# Varying a nanobody against a Paenibacillus antitoxin

The surface our nanobody covers is a mostly helical patch, rich in charged and polar side chains, on an Xre-family antitoxin from a Paenibacillus toxin-antitoxin system. Every structure and binding outcome here is a computer prediction, and none is measured.

Target, possibly a single domain: MARKRPVTAFGWEIKRRLAEMQLDQREFCEKYNIPENRLGDLITGARKATRYRQQVERILGIQYLEQQAK

Starting nanobody: QVQLVESGGGLVQAGGSLRLSCGASGTTSPIDGMGWYRQASGKQRELVASITLVGITVYADSVKGRFTISRDNAKNTVYLQMNSLKPEDTAVYYCKAILFRGYTSSAYWGQGTQVTVSS

Co-folded model of the target and the binder:
Amino acid sequence: MARKRPVTAFGWEIKRRLAEMQLDQREFCEKYNIPENRLGDLITGARKATRYRQQVERILGIQYLEQQAK
Amino acid sequence: QVQLVESGGGLVQAGGSLRLSCGASGTTSPIDGMGWYRQASGKQRELVASITLVGITVYADSVKGRFTISRDNAKNTVYLQMNSLKPEDTAVYYCKAILFRGYTSSAYWGQGTQVTVSS
Repeated sequence: MARKRPVTAFGWEIKRRLAEMQLDQREFCEKYNIPENRLGDLITGARKATRYRQQVERILGIQYLEQQAK
Repeated sequence: QVQLVESGGGLVQAGGSLRLSCGASGTTSPIDGMGWYRQASGKQRELVASITLVGITVYADSVKGRFTISRDNAKNTVYLQMNSLKPEDTAVYYCKAILFRGYTSSAYWGQGTQVTVSS
């Protein structure tokens, strides 16, 4: 029995920026031609690297930290 | 089910004031973003003002200095104080709410309230 995946810190930032834009996830995806399941993956953290991540960050103005590989 | 109900619209003379209210029911969670939109006859619906749960506001340039958005989080209610009204403010005004539910978000719309500003 699978439990719901919690929203990541990046996922919460996406959701906050959508509220500022007054868009839900479907509306945002339609406006910017992003597949809804790919945005969902970014919000839940189901996939760490998606080709849409940079696009979403740019549209929403998110400067996301993570690159610990330095 | 979340429902939004607008009130406070009506007929007012130019230079007058109205206060719109939008109450949200069907949830105990705070609404993450709330906003007012308007649609004049023959035009696209446009954002008038919005406010987030933490108080970040946005206003259309055409209403800055005349309209003020505010919210009462305990009542899940958003208000639009409209001062110095002009005939070009005539429109149907709609409330929109953004609610986060776990890993999704949804938008909800009210049915609208008519504001008519006579010259």

Numbering runs sequentially along each chain, without an antibody scheme. Mutated residues belong to the binder, and their contact partners to the target. Each variant is built from, and compared with, the best design so far, our incumbent.

## G33A, T52A, S105T

We begin with all three CDR loops. G33 in CDR1 grazes A19 and Q22, T52 in CDR2 rests against E20, and S105 in CDR3 hydrogen-bonds to Q25. Introduced together, these mutations give a lower predicted affinity. No reliable pose emerges, so we cannot single out a cause.

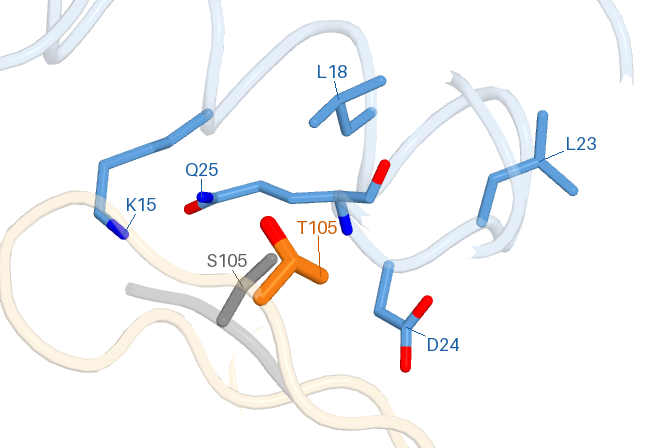
S105T, overlaid on the earlier pose near target D24 and Q25, with the old side chain gray, the new one orange and target residues blue. Dashes in these pictures mark polar contacts in a single prediction; the discussion ignores those that don't recur across predictions.

## G35L, Y103S, S105V

G35 in CDR1 makes a backbone hydrogen bond to Q22, Y103 in CDR3 lies against K4, V7 and T44, and S105 holds Q25. This trio weakens predicted binding and leaves the pose uncertain. Losing an aromatic ring or the hydroxyl at 105 could each contribute.

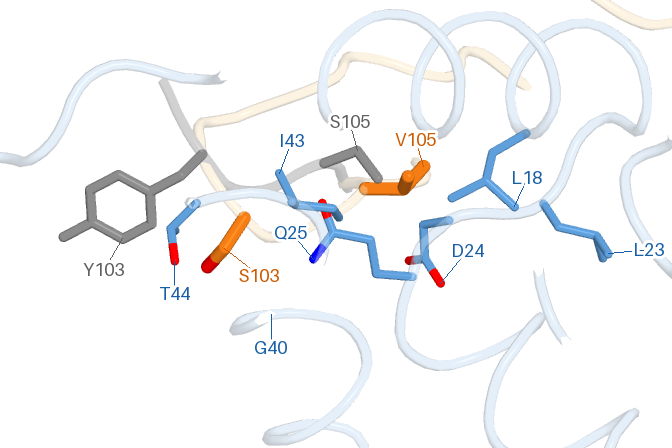
Y103S and S105V, overlaid on the earlier pose near target Q25 and T44.

## G35D, I56Y, S105D

G35 and S105 bond to Q22 and Q25, while I56 in CDR2 brushes E20. Should the binder carry these mutations, its affinity is expected to fall. The complex is unresolved, though two new carboxylates may suit this acidic stretch poorly.

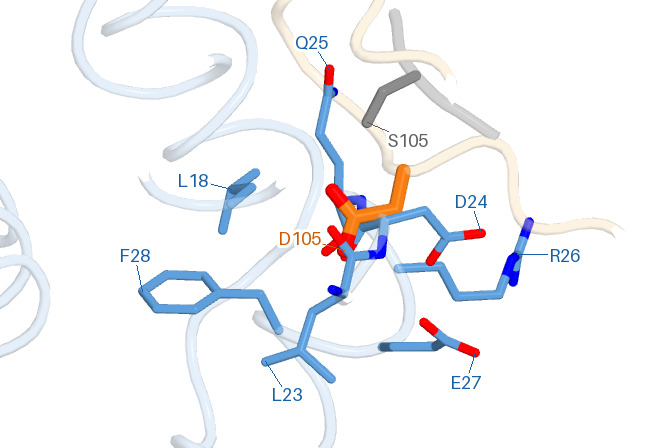
S105D, overlaid on the earlier pose near target D24, Q25 and E27.

## I98L

I98 in CDR3 sits against Q22, L23 and D24. With I98L, the modelled association seems to hold. Leucine keeps the same partners, suggesting that either aliphatic shape fits. Elsewhere, the binder gains packing against E20 and L18 but loses some bonding to Q25. The starting design remains the incumbent.

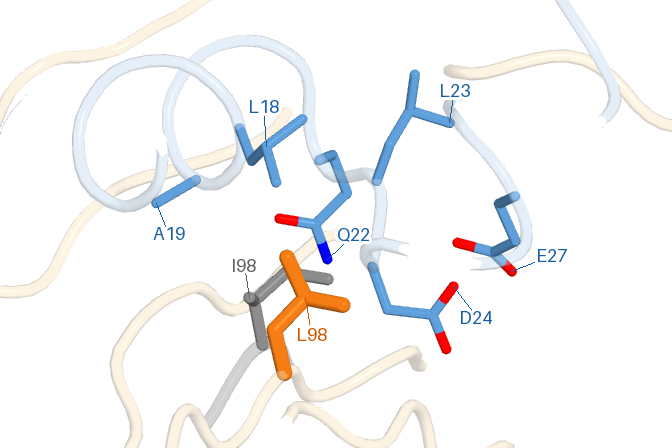
I98L beside target Q22, L23 and D24.

## G33Y, S50W, S105D

G33 lies near A19 and Q22, S50 in CDR2 meets Q22, and S105 bonds to Q25. The bottom line on this set is poorer predicted binding. There is no dependable pose, but two large rings might crowd the space around Q22.

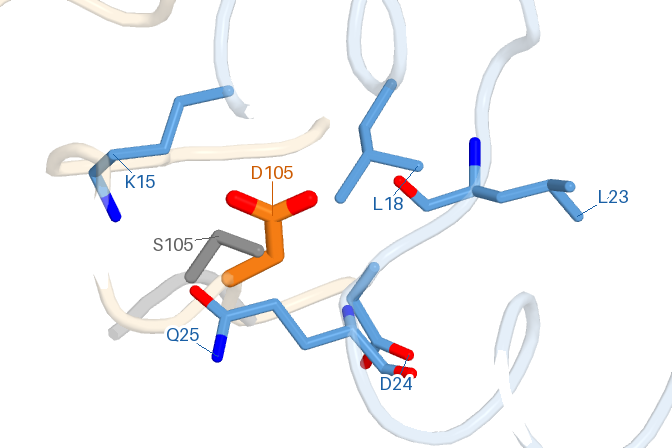
S105D, overlaid on the earlier pose near target L23, D24 and Q25.

## Y103R

We return to the tyrosine covering K4, V7 and T44. Introduced alone, Y103R improves the computed affinity. Arginine forms a salt bridge with D41, hydrogen-bonds to the backbone of N37 and G40, and lies along G40 and T44, while its own backbone bonds to Q25. A long, positive hydrogen-bond donor plausibly suits this helix better than a ring does. Binder Y37 also gains a bond to Q22, although S105 loses some bonding to Q25. This is our new incumbent.

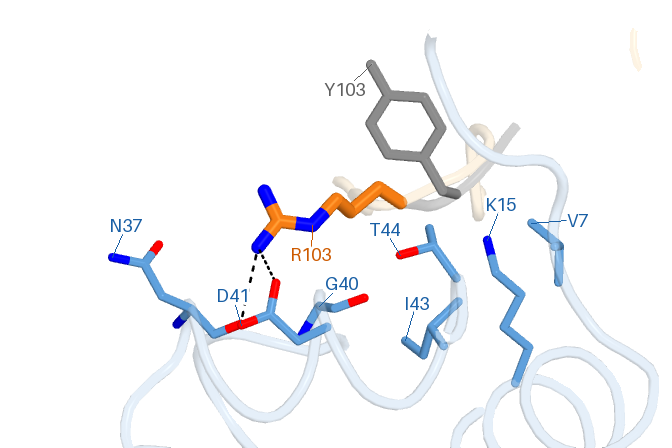
Y103R beside target N37, G40, D41 and T44.

## R103L, S105Y, S106Q

Within CDR3, R103 pairs with D41, S105 bonds to Q25's backbone, and S106 skims D24. These mutations leave predicted binding about unchanged. The pose differs, however: L103 meets W12, Y105 meets A19, and Q106 has no steady partner. That tells us little about the original site, and the incumbent stays.

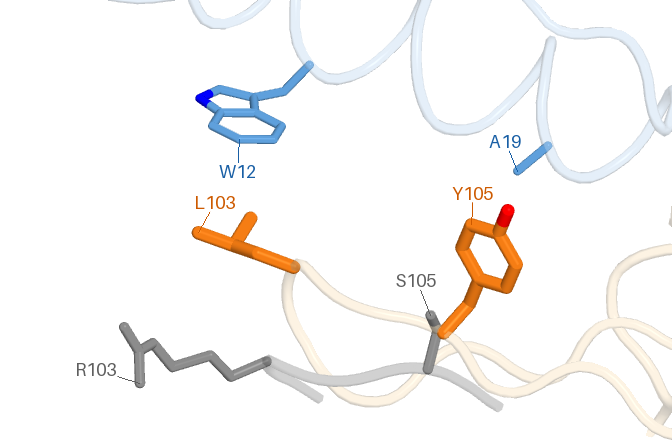
R103L and S105Y near target W12 and A19, with the old binder overlaid on the new pose.

## S105T

S105 nestles against Q25 and bonds to its backbone. Should the binder carry S105T alone, its predicted affinity will drop sharply. No trustworthy pose remains. Threonine keeps the hydroxyl, so its extra methyl group probably fits badly here.

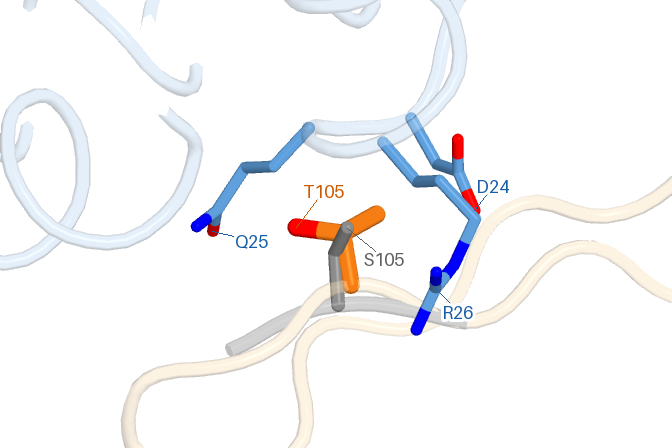
S105T, overlaid on the earlier pose near target D24, Q25 and R26.

## R103Q

R103 engages Q25, N37, G40, D41 and T44. With R103Q, the modelled association seems to deteriorate severely, and the binder's placement becomes uncertain. Glutamine is shorter and neutral, so this pose likely benefits from arginine's reach and charge.

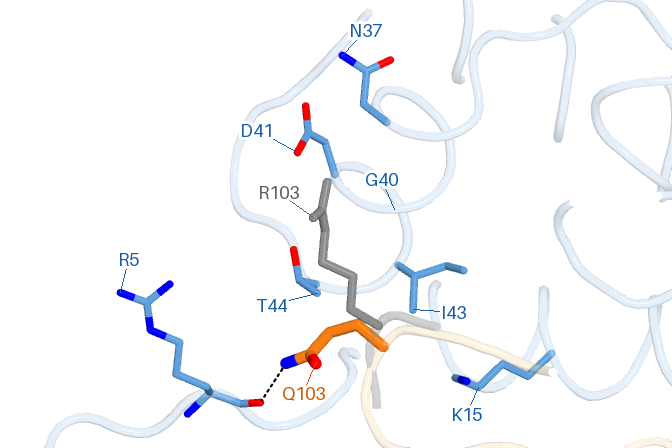
R103Q near target N37, G40 and D41.

## S50H, G102L, T104Q

S50 meets Q22. In CDR3, G102 makes a backbone bond to K15, and T104 grazes K15 and Q25. The verdict on this set is much poorer predicted binding. Without a credible pose, we cannot tell which enlargement matters.

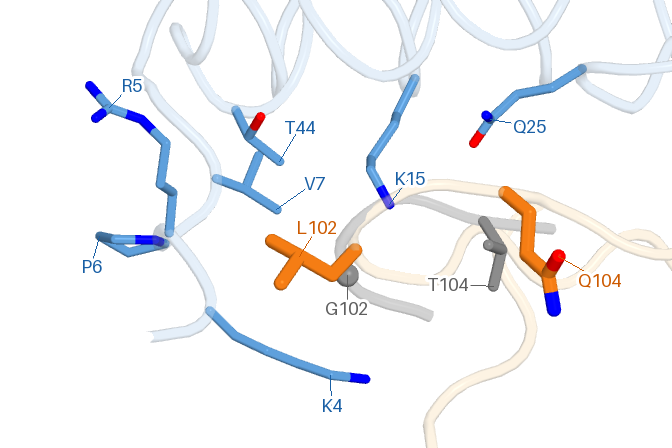
G102L and T104Q, overlaid on the earlier pose near target V7, K15 and Q25.

## G35D, R101P, T104R

All three sites make only glancing contact: G35 with Q22, R101 in CDR3 with K15, and T104 with K15 and Q25. Introduced together, the mutations severely compromise predicted affinity. No pose is convincing, though proline could distort the loop.

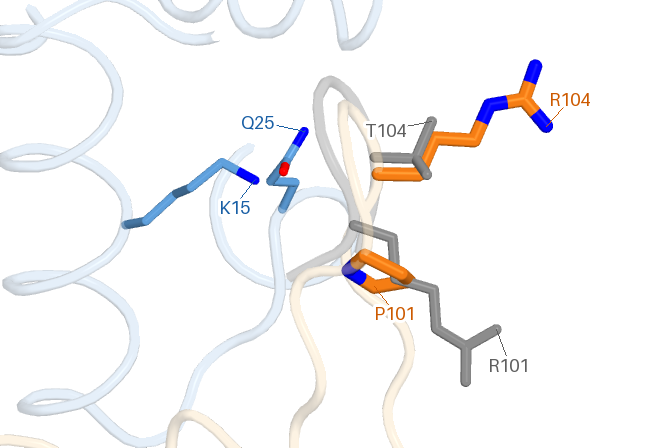
T104R and R101P, overlaid on the earlier pose near target K15 and Q25.

## T52K, R101Y

T52 rests against A19 and E20, and R101 skims K15. This pair greatly weakens predicted binding. Lysine near E20 looks attractive on charge alone, but no settled complex emerges to explain the loss.

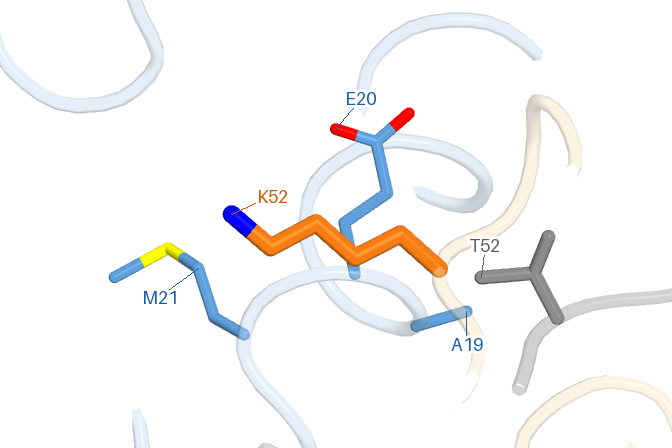
T52K, overlaid on the earlier pose near target A19 and E20.

## M34I, G102K, A107S

M34 in CDR1 brushes Q22, G102 bonds to K15, and A107 in CDR3 touches D24 and bonds to it through its backbone. Should the binder carry this set, its affinity is expected to rise. S107 hydrogen-bonds to D24, K102 adds contact with V7, and I34 stays peripheral. Binder R101 gains a backbone bond to K15. We cannot yet divide the credit, and all three go forward.

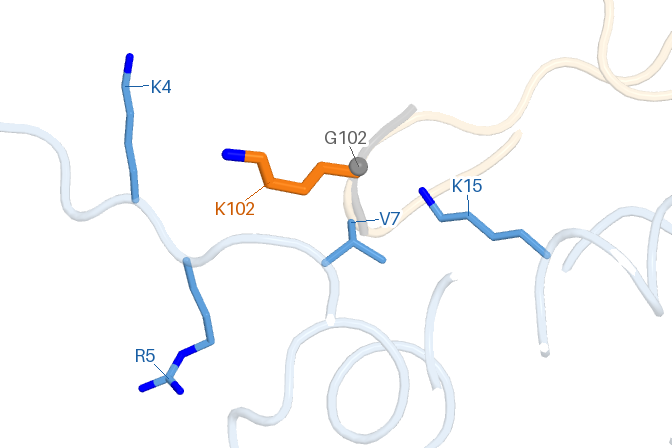
G102K beside target V7 and K15.

## I34M, K102G

Now two of those mutations are reversed, at I34 near Q22 and K102 against V7 and K15. With both undone, the modelled association seems to hold, despite losing the V7 contact and binder R101's bond to K15. That points to A107S as the main source of the previous gain, probably because a hydroxyl suits D24's carboxylate. The incumbent keeps I34 and K102.

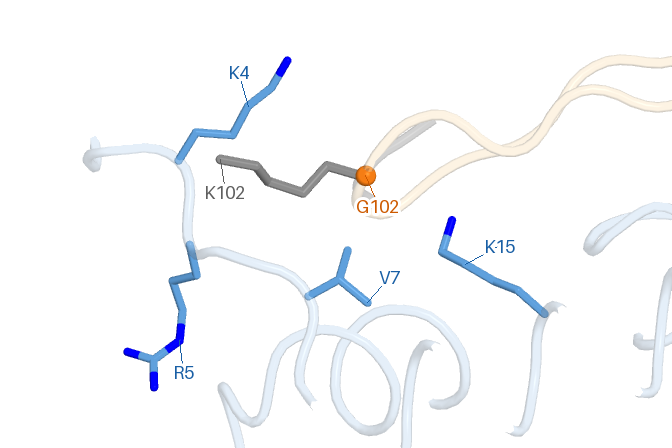
K102G beside target V7 and K15.

## G33S, K102W

G33 grazes Q22, while K102 touches V7 and bonds to K15. The bottom line here is improved predicted binding. S33 hydrogen-bonds to Q22 and to A19's backbone. W102 spreads across K4, R5 and T44, bonds to R5's backbone and keeps the K15 bond. A small donor and a broad ring each seem to fit, but neither is tested alone. Both join the incumbent.

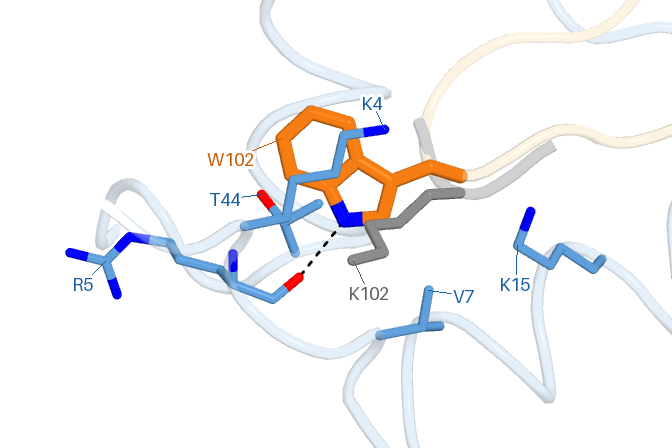
K102W beside target K4, R5, K15 and T44.

## L53R, V54T

These CDR2 residues have no steady target partners. Introduced together, L53R and V54T leave computed affinity about the same. The new side chains find no partners either, which likely explains the tolerance. The incumbent stands.

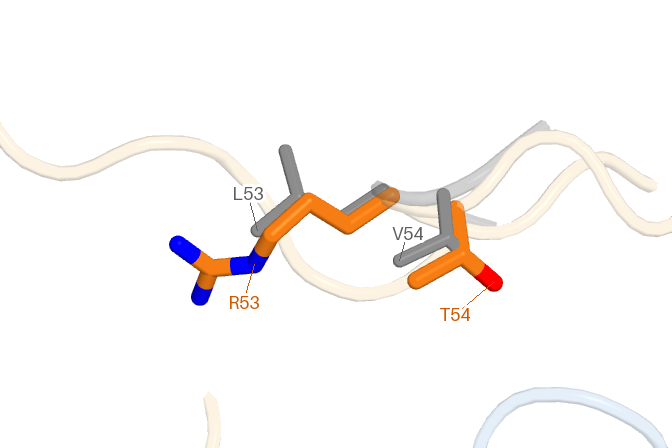
L53R and V54T, with no target residue close enough to draw.

## R103T, S107A

R103 pairs with D41, and S107 bonds to D24. These mutations weaken predicted binding. T103 retains Q25 and T44 but loses N37, G40 and D41, and binder W102 slips off T44. A107 bonds to D24 only through its backbone. Both lost polar side chains probably contribute.

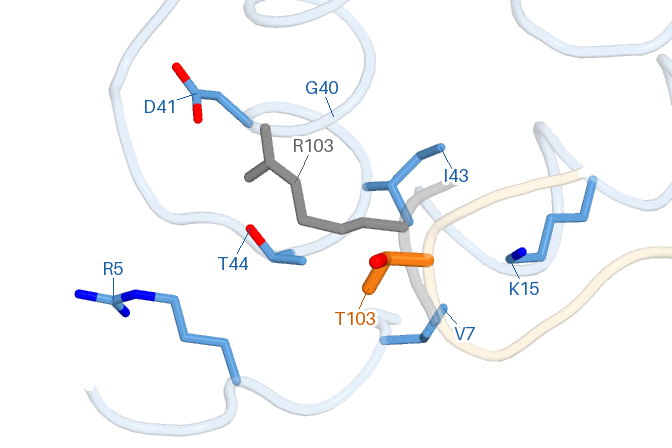
R103T near target G40, D41 and T44.

## I34Y, S105T, S107K

I34 skims Q22, S105 holds Q25, and S107 holds D24. Should the binder carry this trio, its predicted affinity will fall steeply. K107 gains a salt bridge with E27 but gives up the D24 hydrogen bond. T105 still bonds to Q25's backbone, binder R103 loses its Q25 bond, and Y34 stays peripheral. The new charge pair apparently cannot offset the other changes.

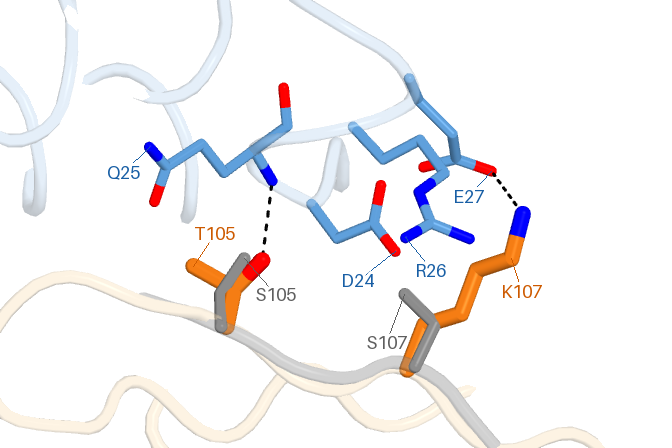
S105T and S107K beside target D24, Q25 and E27.

## D32T, S33D, S107Y

D32 in CDR1 brushes A19, S33 bonds to A19 and Q22, and S107 bonds to D24. With these mutations, the modelled association seems to deteriorate badly, leaving no reliable pose. Aspartate cannot donate a hydrogen bond as serine does, and tyrosine may be too large beside D24.

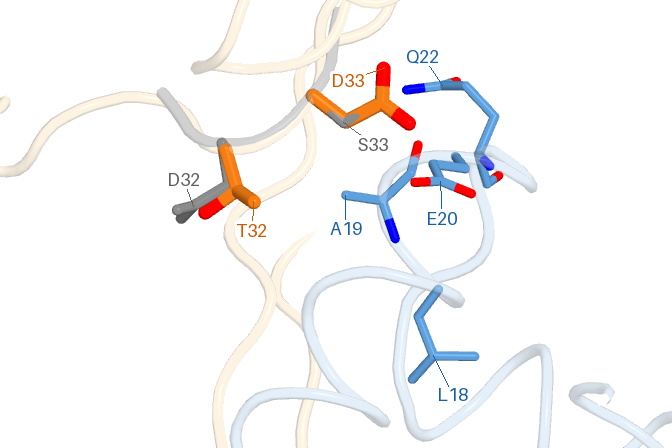
S33D and D32T, overlaid on the earlier pose near target A19 and Q22.

## What this target wants

The best design carries G33S, M34I, G102W, Y103R and A107S. Its predicted binding is far better than the start's, and its modelled interface is confident.

Final nanobody: QVQLVESGGGLVQAGGSLRLSCGASGTTSPIDSIGWYRQASGKQRELVASITLVGITVYADSVKGRFTISRDNAKNTVYLQMNSLKPEDTAVYYCKAILFRWRTSSSYWGQGTQVTVSS

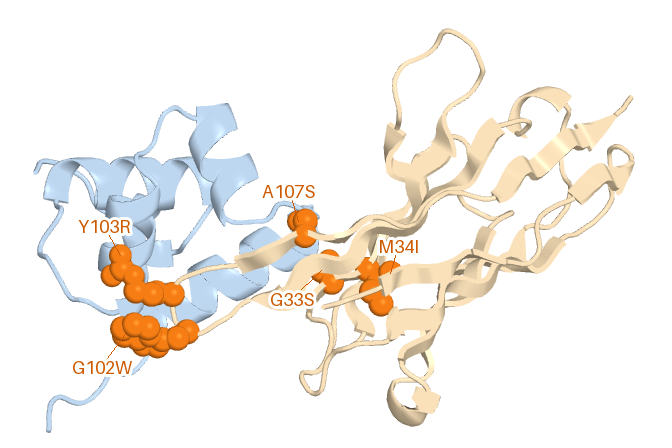
The final complex, with the target pale blue, the binder pale orange and side chains that differ from the start as orange spheres.

The predictions favor a CDR3 with arginine at 103 reaching target D41, and small serines at 105 and 107 bonding to target Q25 and D24. They also favor tryptophan at 102, against target K4, R5 and T44, together with serine at 33, bonding to target A19 and Q22.

Around these, binder K96 pairs with target E27, F100 covers target K15, L18 and A19, and binder Y37, L47 and S50 surround target Q22, though none of these is tested alone. Binder position 98 accepts isoleucine or leucine, and 53 and 54 appear tolerant.

In this pose, the predictions argue against shortening and neutralizing 103 or adding even a methyl group at 105. Bulky residues at 50 or 107 and aspartate at 33 or 35 also look unpromising, although that evidence comes only from combined mutations.